# Interface mutations in an antibody Fv modelled against a fimbrial protein

The starting design was an antibody Fv modelled against a fimbrial protein from Gammaproteobacteria. All structures and effects on binding described here were computed predictions, not measurements.

Target sequence: MKMSKKFLAGALIFSACSALSTVAQADNTITFNGIVSDTTCTATIDGGVTAIDMGTTSVADLKAYTFGAAKNFSFSLADCPTAEEGGNSVARVTFGGVSDTANSDYFKNQATDEPATGVAVALFDEAGNVMKNNEEGSDVDISSGAATIPFTVKMVKSGDADPTKGTVQTTVTYNVTYH

Starting design: VH: QVQLVQSGAEVKKPGSSVKVSCKASGGSLLDRAIGWVRQAPGQGLEWVGSVNAFIEFVNYARKFQGRVTITADKSSNIAYMELTSLRFEDTAVYYCARAGLTKKTPGRPRYGYYFDVWGQGTTVTVSS VL: QSALTQPPSASGSPGQSVTISCTGTYNNPLRYNSVSWYQQHAGKVPKLMIFEVSQRPSGVPDRFSGSKSGNTASLTVSGLQAEDEADYYCSSYAYSIREIVFGGGTKLTVL

Structure prediction before any mutation:
């Protein structure tokens, strides 16, 4: 297992989770992996993090409202060739991961240490529409050479069974396509 | 049908603040974003900002950044706009308005960037 | 100073057609199909007439139509009637700055 650079980079970027696993907080995270394709722009989340702490959501809120508390984050595209430089004018973001078994639009809870059951993870665009698993998002104007897109993550009740207490962790992969 | 009912007219001195309320009936604030649009006497419409209570996201026009706070209280079904450090040019009618749906994806509603239901307006007068 | 420019006035006689223009100036407010049009009679609240360039809400007469070509959106009022006399505002989402912008308004007079 000689993936120590990825682990070390993950430890520094996962600053709360991997390198200092004795820290008392950061139980509920969503982790982002980028897919390198024909990259025209540099993509970052919240200035360079790879994990977002979703915070705590009560079982009562999930039962009453289906969704937990919102956590907003920014997806930034930078160093894009401008339209004057012959670059693309549109980008689209796709989030992909392991589907929740009860609702394939959502991401499965992949926590292994005391996992919550009946809980999944949902992503939303800037207007509040669900970013479905493996579905392309809306057009993003990159003609100026950059863009910043707000997204939101929420925990969500999965299926008909009552949720249980526990940890929630999911890993999603983002992909950016250019048009 | 959804209706938006706003608080009554306000007279304020320069440097003070105002908080306008917008109560939804016939629907939940969680269903749609609420925008705030103002109109100074004899002038056009100007967007101040919007709140989406479902994703807990607020967006302000840069002109008002730092002076405006827009909130939504899902339990009371009321949205608020607070404008501070009032100036004479803030004299206007302040409308709340509900975002409409897009038709881009048949059978799956998406939120649009237009306003389909308007409140009656709240006149704010800033005078000495 | 708006990123959307409208003529300050327009006029027509009953039964004629009038077209009100809405031209983007900065921040590419007409890049996407988010244009809406609002009618406002004096002392009244704005009313949505057109959304997403050309869609009419239920209850808006089909003599109101919208279009967009290049950097200009247009509202056309055909079969002009006296009650069409009002102020008309275009609006769009300027995606590059993430703001909703309004044009300066056009006062339509029915002669």
């Amino acid at each position: 297992m000689k993936m120590s650079k990825k682990f070390l980079a993950g430890a520094l970027i996962f600053s709360a989770c991997s390198a200092l696993s004795t820290v008392a907080q950061a139980d509920n995270t969503i982790t982002f992996n980028g897919i390198v394709s024909d990259t025209t722009c540099t993509a970052t989340i919240d200035g360079g993090v790879t994990a977002i702490d979703m915070g705590t959501t009560s079982v009562a809120d999930l039962k009453a409202y289906t969704f937990g508390a919102a956590k907003n984050f920014s997806f930034s595209l930078a160093d894009c060739p401008t339209a004057e430089e012959g670059g693309n004018s549109v980008a689209r973001v796709t989030f992909g991961g392991v589907s929740d078994t009860a609702n394939s639009d959502y991401f499965k809870n992949q926590a292994t240490d005391e996992p919550a059951t009946g809980v999944a993870v949902a992503l939303f665009d800037e207007a509040g529409n669900v970013m479905k698993n493996n579905e392309e998002g809306s057009d993003v104007d990159i003609s100026s050479g950059a863009a910043t897109i707000p997204f939101t993550v929420k925990m969500v009740k999965s299926g008909d069974a009552d949720p249980t207490k526990g940890t929630v962790q999911t890993t999603v992969t983002y992909n950016v396509t250019y048009h | 049908q959804v209706q938006l009912v706003q608080s009554g007219a306000e007279v304020k001195k320069p440097g003070s603040s105002v908080k306008v309320s917008c109560k939804a009936s016939g629907g939940s604030l969680l269903d749609r974003a609420i925008g705030w649009v103002r109109q100074a006497p004899g002038q056009g419409l100007e967007w101040v900002g919007s709140v989406n209570a479902f994703i807990e996201f607020v967006n302000y026009a840069r002109k008002f950044q730092g002076r405006v706070t827009i909130t939504a209280d899902k339990s009371s079904n009321i949205a608020y706009m607070e404008l501070t450090s009032l100036r004479f040019e803030d004299t206007a009618v302040y409308y709340c308005a509900r975002a409409g749906l897009t038709k881009k994806t048949p059978g799956r509603p998406r939120y649009g960037y237009y306003f389909d239901v308007w409140g009656q307006g709240t006149t704010v007068t800033v005078s000495s | 100073q708006s990123a959307l420019t409208q003529p300050p006035s327009a006029s027509g006689s009953p039964g004629q057609s009038v077209t009100i223009s809405c031209t983007g100036t900065y921040n590419n407010p007409l890049r996407y199909n988010s244009v809406s049009w609002y009618q406002q009679h004096a002392g009244k609240v704005p009313k949505l007439m057109i959304f997403e360039v050309s869609q009419r809400p239920s209850g808006v007469p089909d003599r109101f139509s919208g279009s967009k070509s290049g950097n200009t959106a247009s509202l056309t009022v055909s079969g002009l009637q006296a009650e069409d006399e009002a102020d008309y505002y275009c609006s769009s989402y300027a995606y590059s700055i993430r703001e909703i912008v309004f044009g300066g308004g056009t006062k339509l007079t029915v002669l």

Numbering is sequential along each chain. Binder residues are marked VH or VL, and unmarked residues belong to the target.

CDR-H2 lay across a partly hydrophobic patch. VH F54 rested against F67, F124 and K154, and VH I55 against F124, G128 and T152, with backbone hydrogen bonds to K154 and N72, respectively. VH E56 touched A70, VH F57 touched P150, and VH N52 bonded to the A127 backbone. CDR-H3 followed the target loop from D125 to K132. VL Y93 and VL R98 converged on E126, while VL R31, VL Y32 and VL Y95 reached S89, D139 and V140, respectively.

Each variant was built from and compared with the best design so far, termed the reference.

## 1. VH F54V/I55N

VH F54V/I55N was predicted to be strongly destabilizing for binding. The variant could not be placed reliably on the target, so its contacts were unknown. Both original side chains had covered F124. A small valine beside a polar asparagine probably left this hydrophobic surface poorly buried, although the two effects could not be separated.

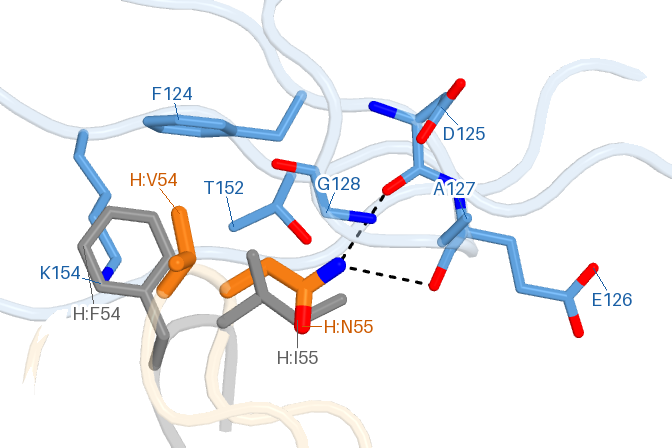
VH F54V/I55N near target F124, G128, T152 and K154, with old side chains in gray, new ones in orange and target residues in blue. These views use one predicted model apiece and draw its polar contacts as dashes; some don't hold up in repeat predictions, and the text doesn't count them.

## 2. VL Y32K/Y93L

For VL Y32K/Y93L, the predicted strength of binding shrank sharply, and no dependable binding mode emerged. VL Y32 had leaned against D139, and VL Y93 had hydrogen-bonded to E126. Leucine cannot make that side-chain bond, and any attraction between the lysine and D139 apparently failed to compensate.

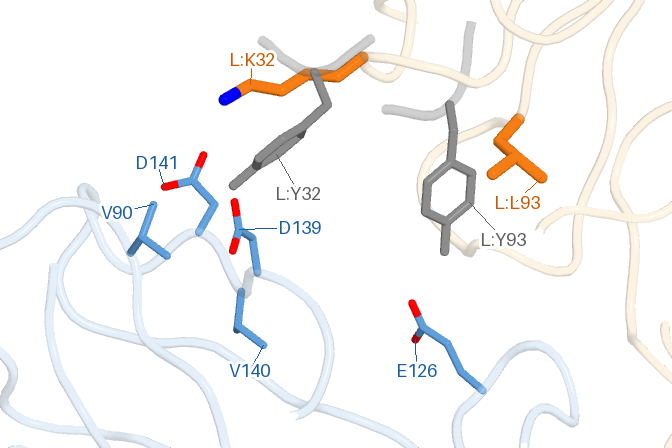
VL Y32K/Y93L with target E126, D139 and V140.

## 3. VH I55T/F57S

VH I55T/F57S was classed as strongly affinity-lowering in the prediction. VH T55 kept the backbone bond to N72 and the contact with T152 but lost F124 and G128. VH S57 gave up P150 and only grazed N72. New contacts from VH F54 to G128 and from VH E56 to the A70 backbone seemed insufficient to replace the lost nonpolar surface.

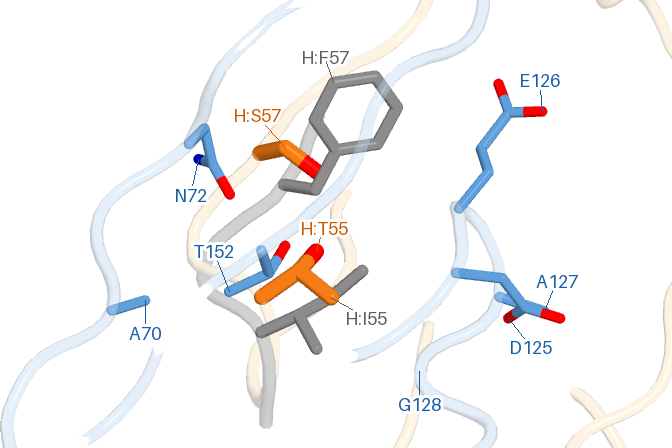
VH I55T/F57S with target A70, N72, G128 and T152.

## 4. VL N28D/Y95H

With VL N28D/Y95H, predicted recognition of the target continued essentially unaltered. VL N28 had only brushed D141, and the aspartate made no lasting contact. VL H95 exchanged the tyrosine's packing against V140 for faint contacts with D139 and D141. Both positions appeared peripheral, and the starting design remained the reference.

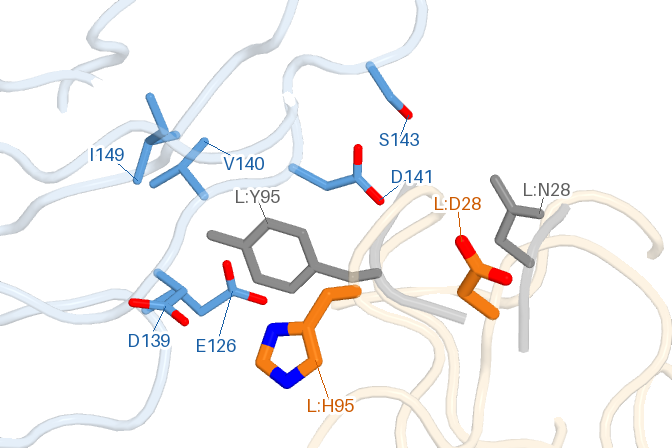
VL N28D/Y95H with target D139, V140 and D141.

## 5. VH I55V/P109V

Engineered into the reference, VH I55V/P109V loosened predicted binding. VH V55 still met F124 and T152 but lost G128 and the backbone bond to N72. VH P109 had made no persistent contact, and its replacement merely skimmed N129. The result suggested that even one methyl group mattered at VH 55, though losing the proline may also have altered CDR-H3.

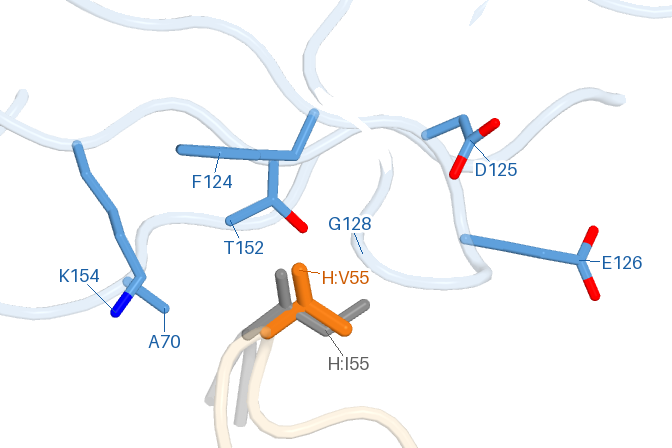
VH I55V with target F124, G128 and T152.

## 6. VL R31F/Y32D

VL R31F/Y32D was predicted to be neutral for binding and was not retained. VL F31 traded the arginine's hydrogen bond to S89 for packing against V90, D139 and D141. VL D32 replaced a ring contact with D139 by a nearby like charge. Better packing and electrostatic repulsion may have cancelled out.

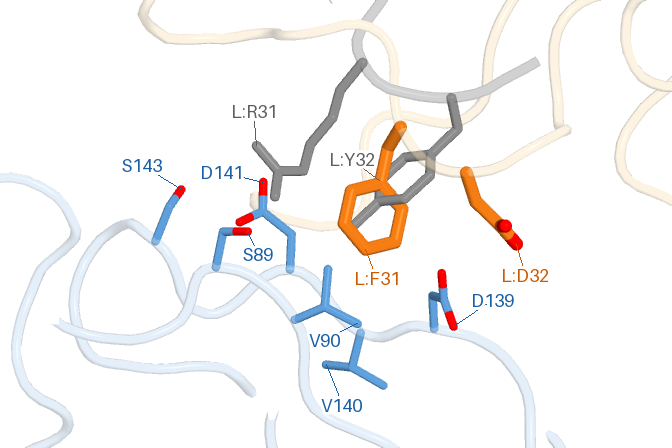
VL R31F/Y32D with target S89, V90, D139 and D141.

## 7. VH K104R and VL R31F

For VH K104R with VL R31F, the predicted strength of binding grew. Neither new side chain held a stable target contact, and the bond to S89 disappeared. Nearby, VL N28 settled against D141 and VL L30 against D139 and D141, while VL Y32 left D139. An indirect adjustment of CDR-L1 was plausible, but the contacts did not show which mutation was responsible. Both were carried into the new reference.

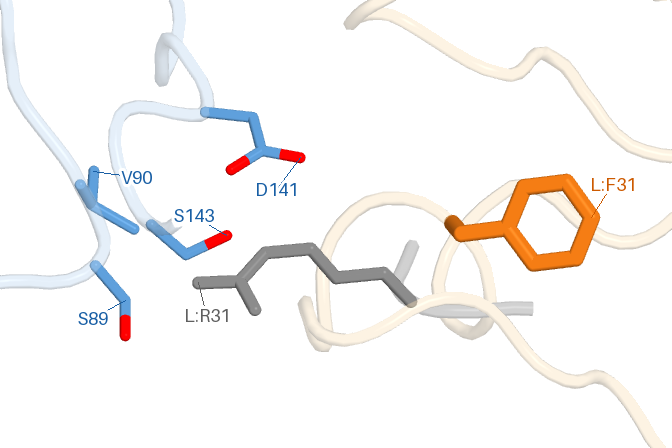
VL R31F with target S89, V90 and D141.

## 8. VH R108G/Y111S

VH R108G/Y111S was scored as affinity-lowering by the prediction. In the reference, VH R108 formed a salt bridge with D105 while lying against the like-charged K132; glycine contacted neither. VH Y111 had covered A127 and G128 and bonded through its backbone to N129, whereas serine only glanced off A127 and N129. The pose shifted, separating VH Y113 from A127 and VL N28 from D141. Removing two large side chains probably deprived CDR-H3 of support.

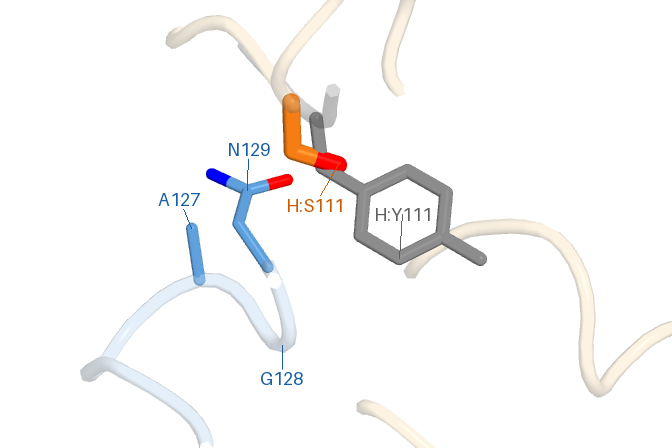
VH Y111S with target A127, G128 and N129.

## 9. VH I55L/E56W

On introduction of VH I55L/E56W, predicted recognition deteriorated severely, leaving the binding mode uncertain. VH I55 had fitted among F124, E126, G128 and T152, with VH E56 against A70. Leucine preserves the volume of isoleucine but branches differently, and tryptophan is much bulkier than glutamate. Either could have disturbed the fit of CDR-H2.

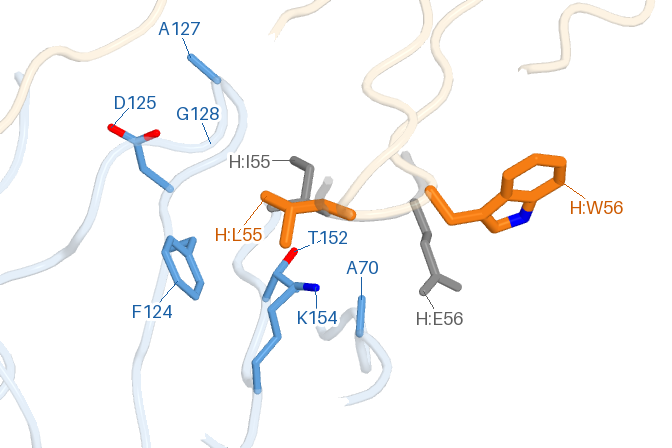
VH I55L/E56W, laid onto the earlier design's pose, with target A70, F124, G128 and T152.

## 10. VH E56I and VL L30R

Built into the reference, VH E56I with VL L30R greatly loosened predicted binding and yielded no trustworthy complex. VH E56 had adjoined A70, and VL L30 had lain along D139, V140 and D141. Arginine might seem suited to those aspartates, but it replaced a compact nonpolar contact with a long, flexible side chain. The isoleucine in CDR-H2 could equally have caused the loss.

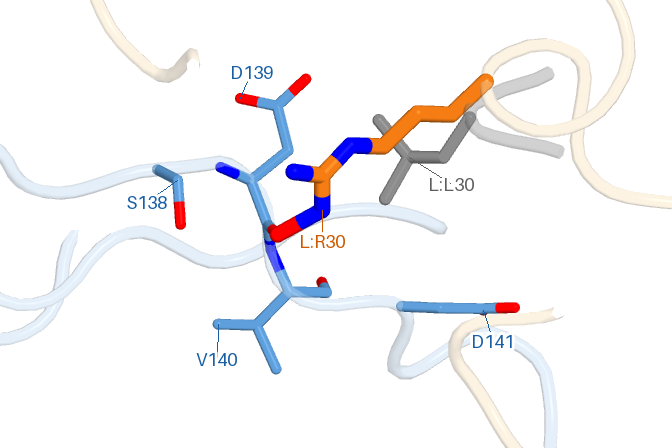
VL L30R with target D139, V140 and D141.

## 11. VH F54W/R108K

VH F54W/R108K was predicted to be highly destabilizing for binding, and its placement was unresolved. Both mutations were chemically conservative. However, the space among F67, F124 and K154 may have been too tight for an indole, and lysine may not have reproduced the arginine's bridge to D105. Together with variant 1, this suggested a narrow size preference at VH 54.

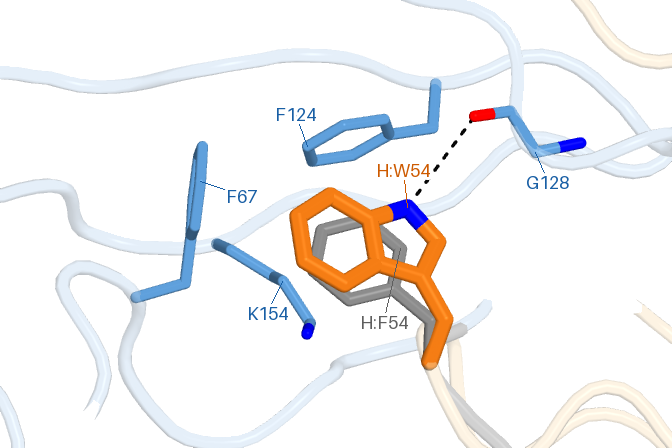
VH F54W with target F67, F124 and K154.

## 12. VH F57N and VL L30F

For VH F57N with VL L30F, the computed strength of binding fell steeply. Neither replacement engaged the target, leaving P150 and the D139–D141 stretch without those partners. The VH I55 bond to N72, the VH Y111 contact with A127 and the VL N28 bond to D141 also vanished. Framework residue VH K74 gained a contact with Y65, which apparently could not offset losses across both chains.

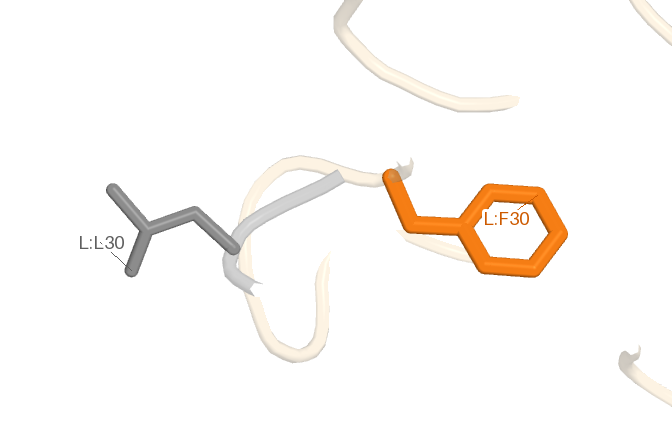
VL L30F, with the old binder laid onto the new pose and no target residue close enough to be drawn.

## 13. VH Y111L and VL S96E

VH Y111L with VL S96E was predicted to be markedly affinity-lowering, and no reliable arrangement was found. Leucine removed the aromatic ring that had covered A127 and G128. Glutamate added a negative charge where VL S96 had lightly touched D141. Poorer packing and charge repulsion were both plausible causes.

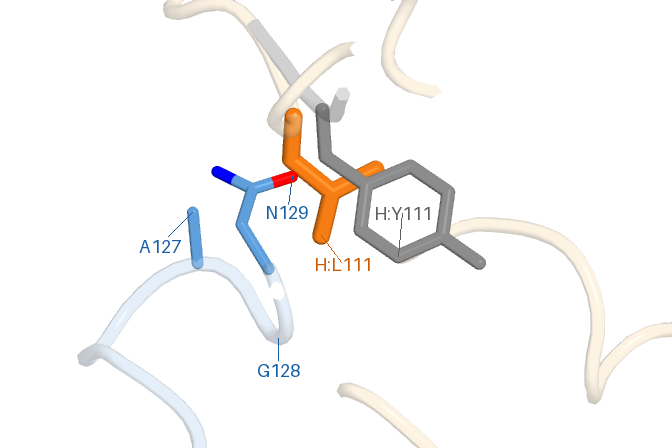
VH Y111L, laid onto the earlier design's pose, with target A127, G128 and N129.

## 14. VH P109R and VL P29I

With VH P109R and VL P29I, predicted recognition improved. The proline at VH 109 had scarcely reached N129, whereas the arginine lay against D139 and formed a salt bridge with it. VL 29 had no sustained contact before or after.

The pose shifted. VH G107 gained a backbone bond to D139, VH P106 met E136, and VH K74 met Y65. VH R110 released D125 and N129, and VH Y111 left A127. Charge pairing with the acidic loop offered a likely explanation, although replacing either proline could have reshaped its CDR. Both mutations entered the new reference.

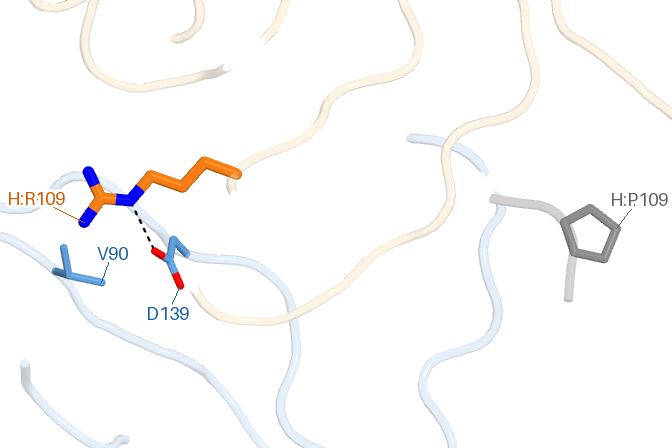
VH P109R with target V90 and D139, the old binder laid onto the new pose.

## 15. VH Y111W and VL Y95A

Introduced into the reference, VH Y111W with VL Y95A preserved predicted binding. VH Y111 had by now come to rest against E126 and hydrogen-bonded to it. Tryptophan spread over D125, E126, A127 and S138, bonding to S138 instead. VH R109 switched its salt bridge from D139 to E136 and approached the like-charged R92, while VH P106 lost E136 and VH G107 lost D139. These exchanges appeared to balance. VL 95 was out of contact in both designs, and the reference was kept.

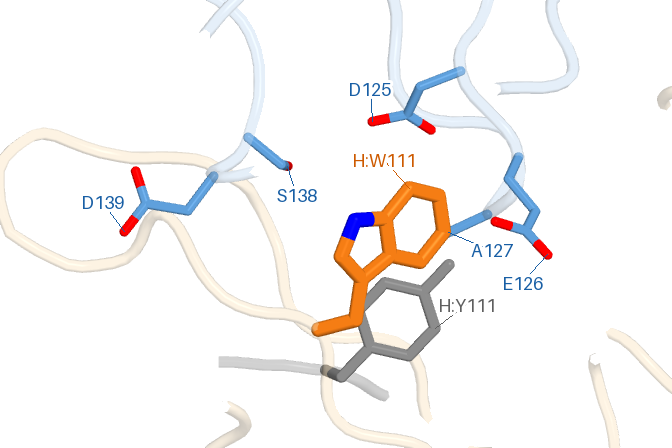
VH Y111W with target D125, E126, A127 and S138.

## 16. VH P106K and VL Y93F

VH P106K with VL Y93F was predicted to destabilize binding substantially. VH P106 had nestled against R92 and E136, but lysine found no stable partner. Without the hydroxyl, VL F93 lost the hydrogen bond to E126 and hardly reached it. The pose moved, breaking the VH G107 and VH R109 bonds to D139 and the VH Y111 bond to E126. VH R108 returned to K132, and VH Y111 to A127 and G128. Polar anchoring at both acidic sites thus seemed to have unravelled.

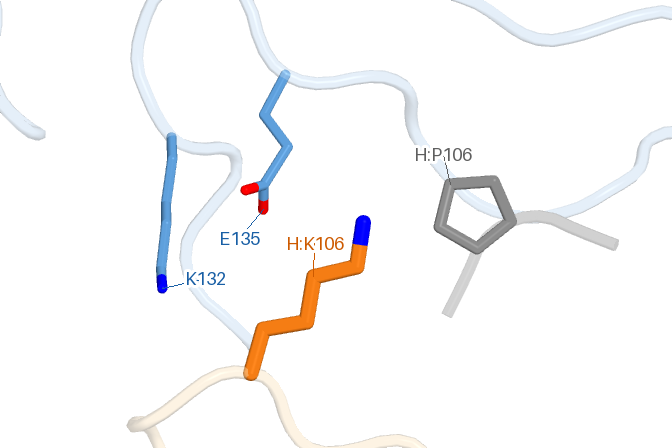
VH P106K with target K132 and E135, the old binder laid onto the new pose.

## Final design and target preferences

The best design was variant 14, carrying VH K104R/P109R and VL P29I/R31F. It had a confidently modelled interface and was predicted to bind far better than the starting design.

Final design: VH: QVQLVQSGAEVKKPGSSVKVSCKASGGSLLDRAIGWVRQAPGQGLEWVGSVNAFIEFVNYARKFQGRVTITADKSSNIAYMELTSLRFEDTAVYYCARAGLTKRTPGRRRYGYYFDVWGQGTTVTVSS VL: QSALTQPPSASGSPGQSVTISCTGTYNNILFYNSVSWYQQHAGKVPKLMIFEVSQRPSGVPDRFSGSKSGNTASLTVSGLQAEDEADYYCSSYAYSIREIVFGGGTKLTVL

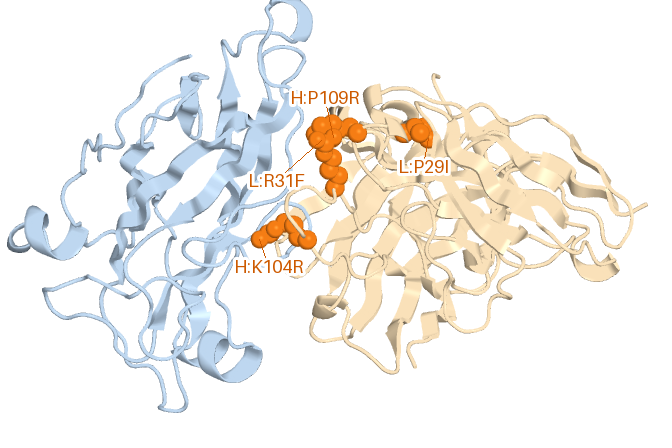
The whole final complex, with the target in pale blue, the binder in pale orange and side chains that differ from the start as orange spheres.

Because mutations were tested in pairs, the preferences at individual positions remained inferences. The predictions favored an intact CDR-H2, with phenylalanine at VH 54 and isoleucine at VH 55 over F124, glutamate at VH 56 beside A70, and phenylalanine at VH 57 against P150. Every variant that altered these residues fared worse.

At E126, they favored hydrogen-bond donors and positive charge, supplied by VL Y93, VL R98 and VH Y111. VH 111 appeared to need a large aromatic side chain, since tryptophan was tolerated while the serine and leucine variants declined.

Along the acidic E136–D141 loop, the favored design combined charge pairing with close packing. VH R109 and the VH G107 backbone held D139, VH P106 met R92 and E136, and VL F31 covered V90 and D139–D141. VH R104 bonded to the V130 backbone and lay against G137 and S138. VL 28 and VL 95 tolerated the replacements tried.

The predictions argued against resizing the CDR-H2 hydrophobic residues, removing the VL Y93 hydroxyl, or replacing VL L30, VH P106 or VH R108. Positive charge near the acidic loop was not sufficient in itself and appeared useful where the side chain could reach a carboxylate without disrupting the surrounding fit.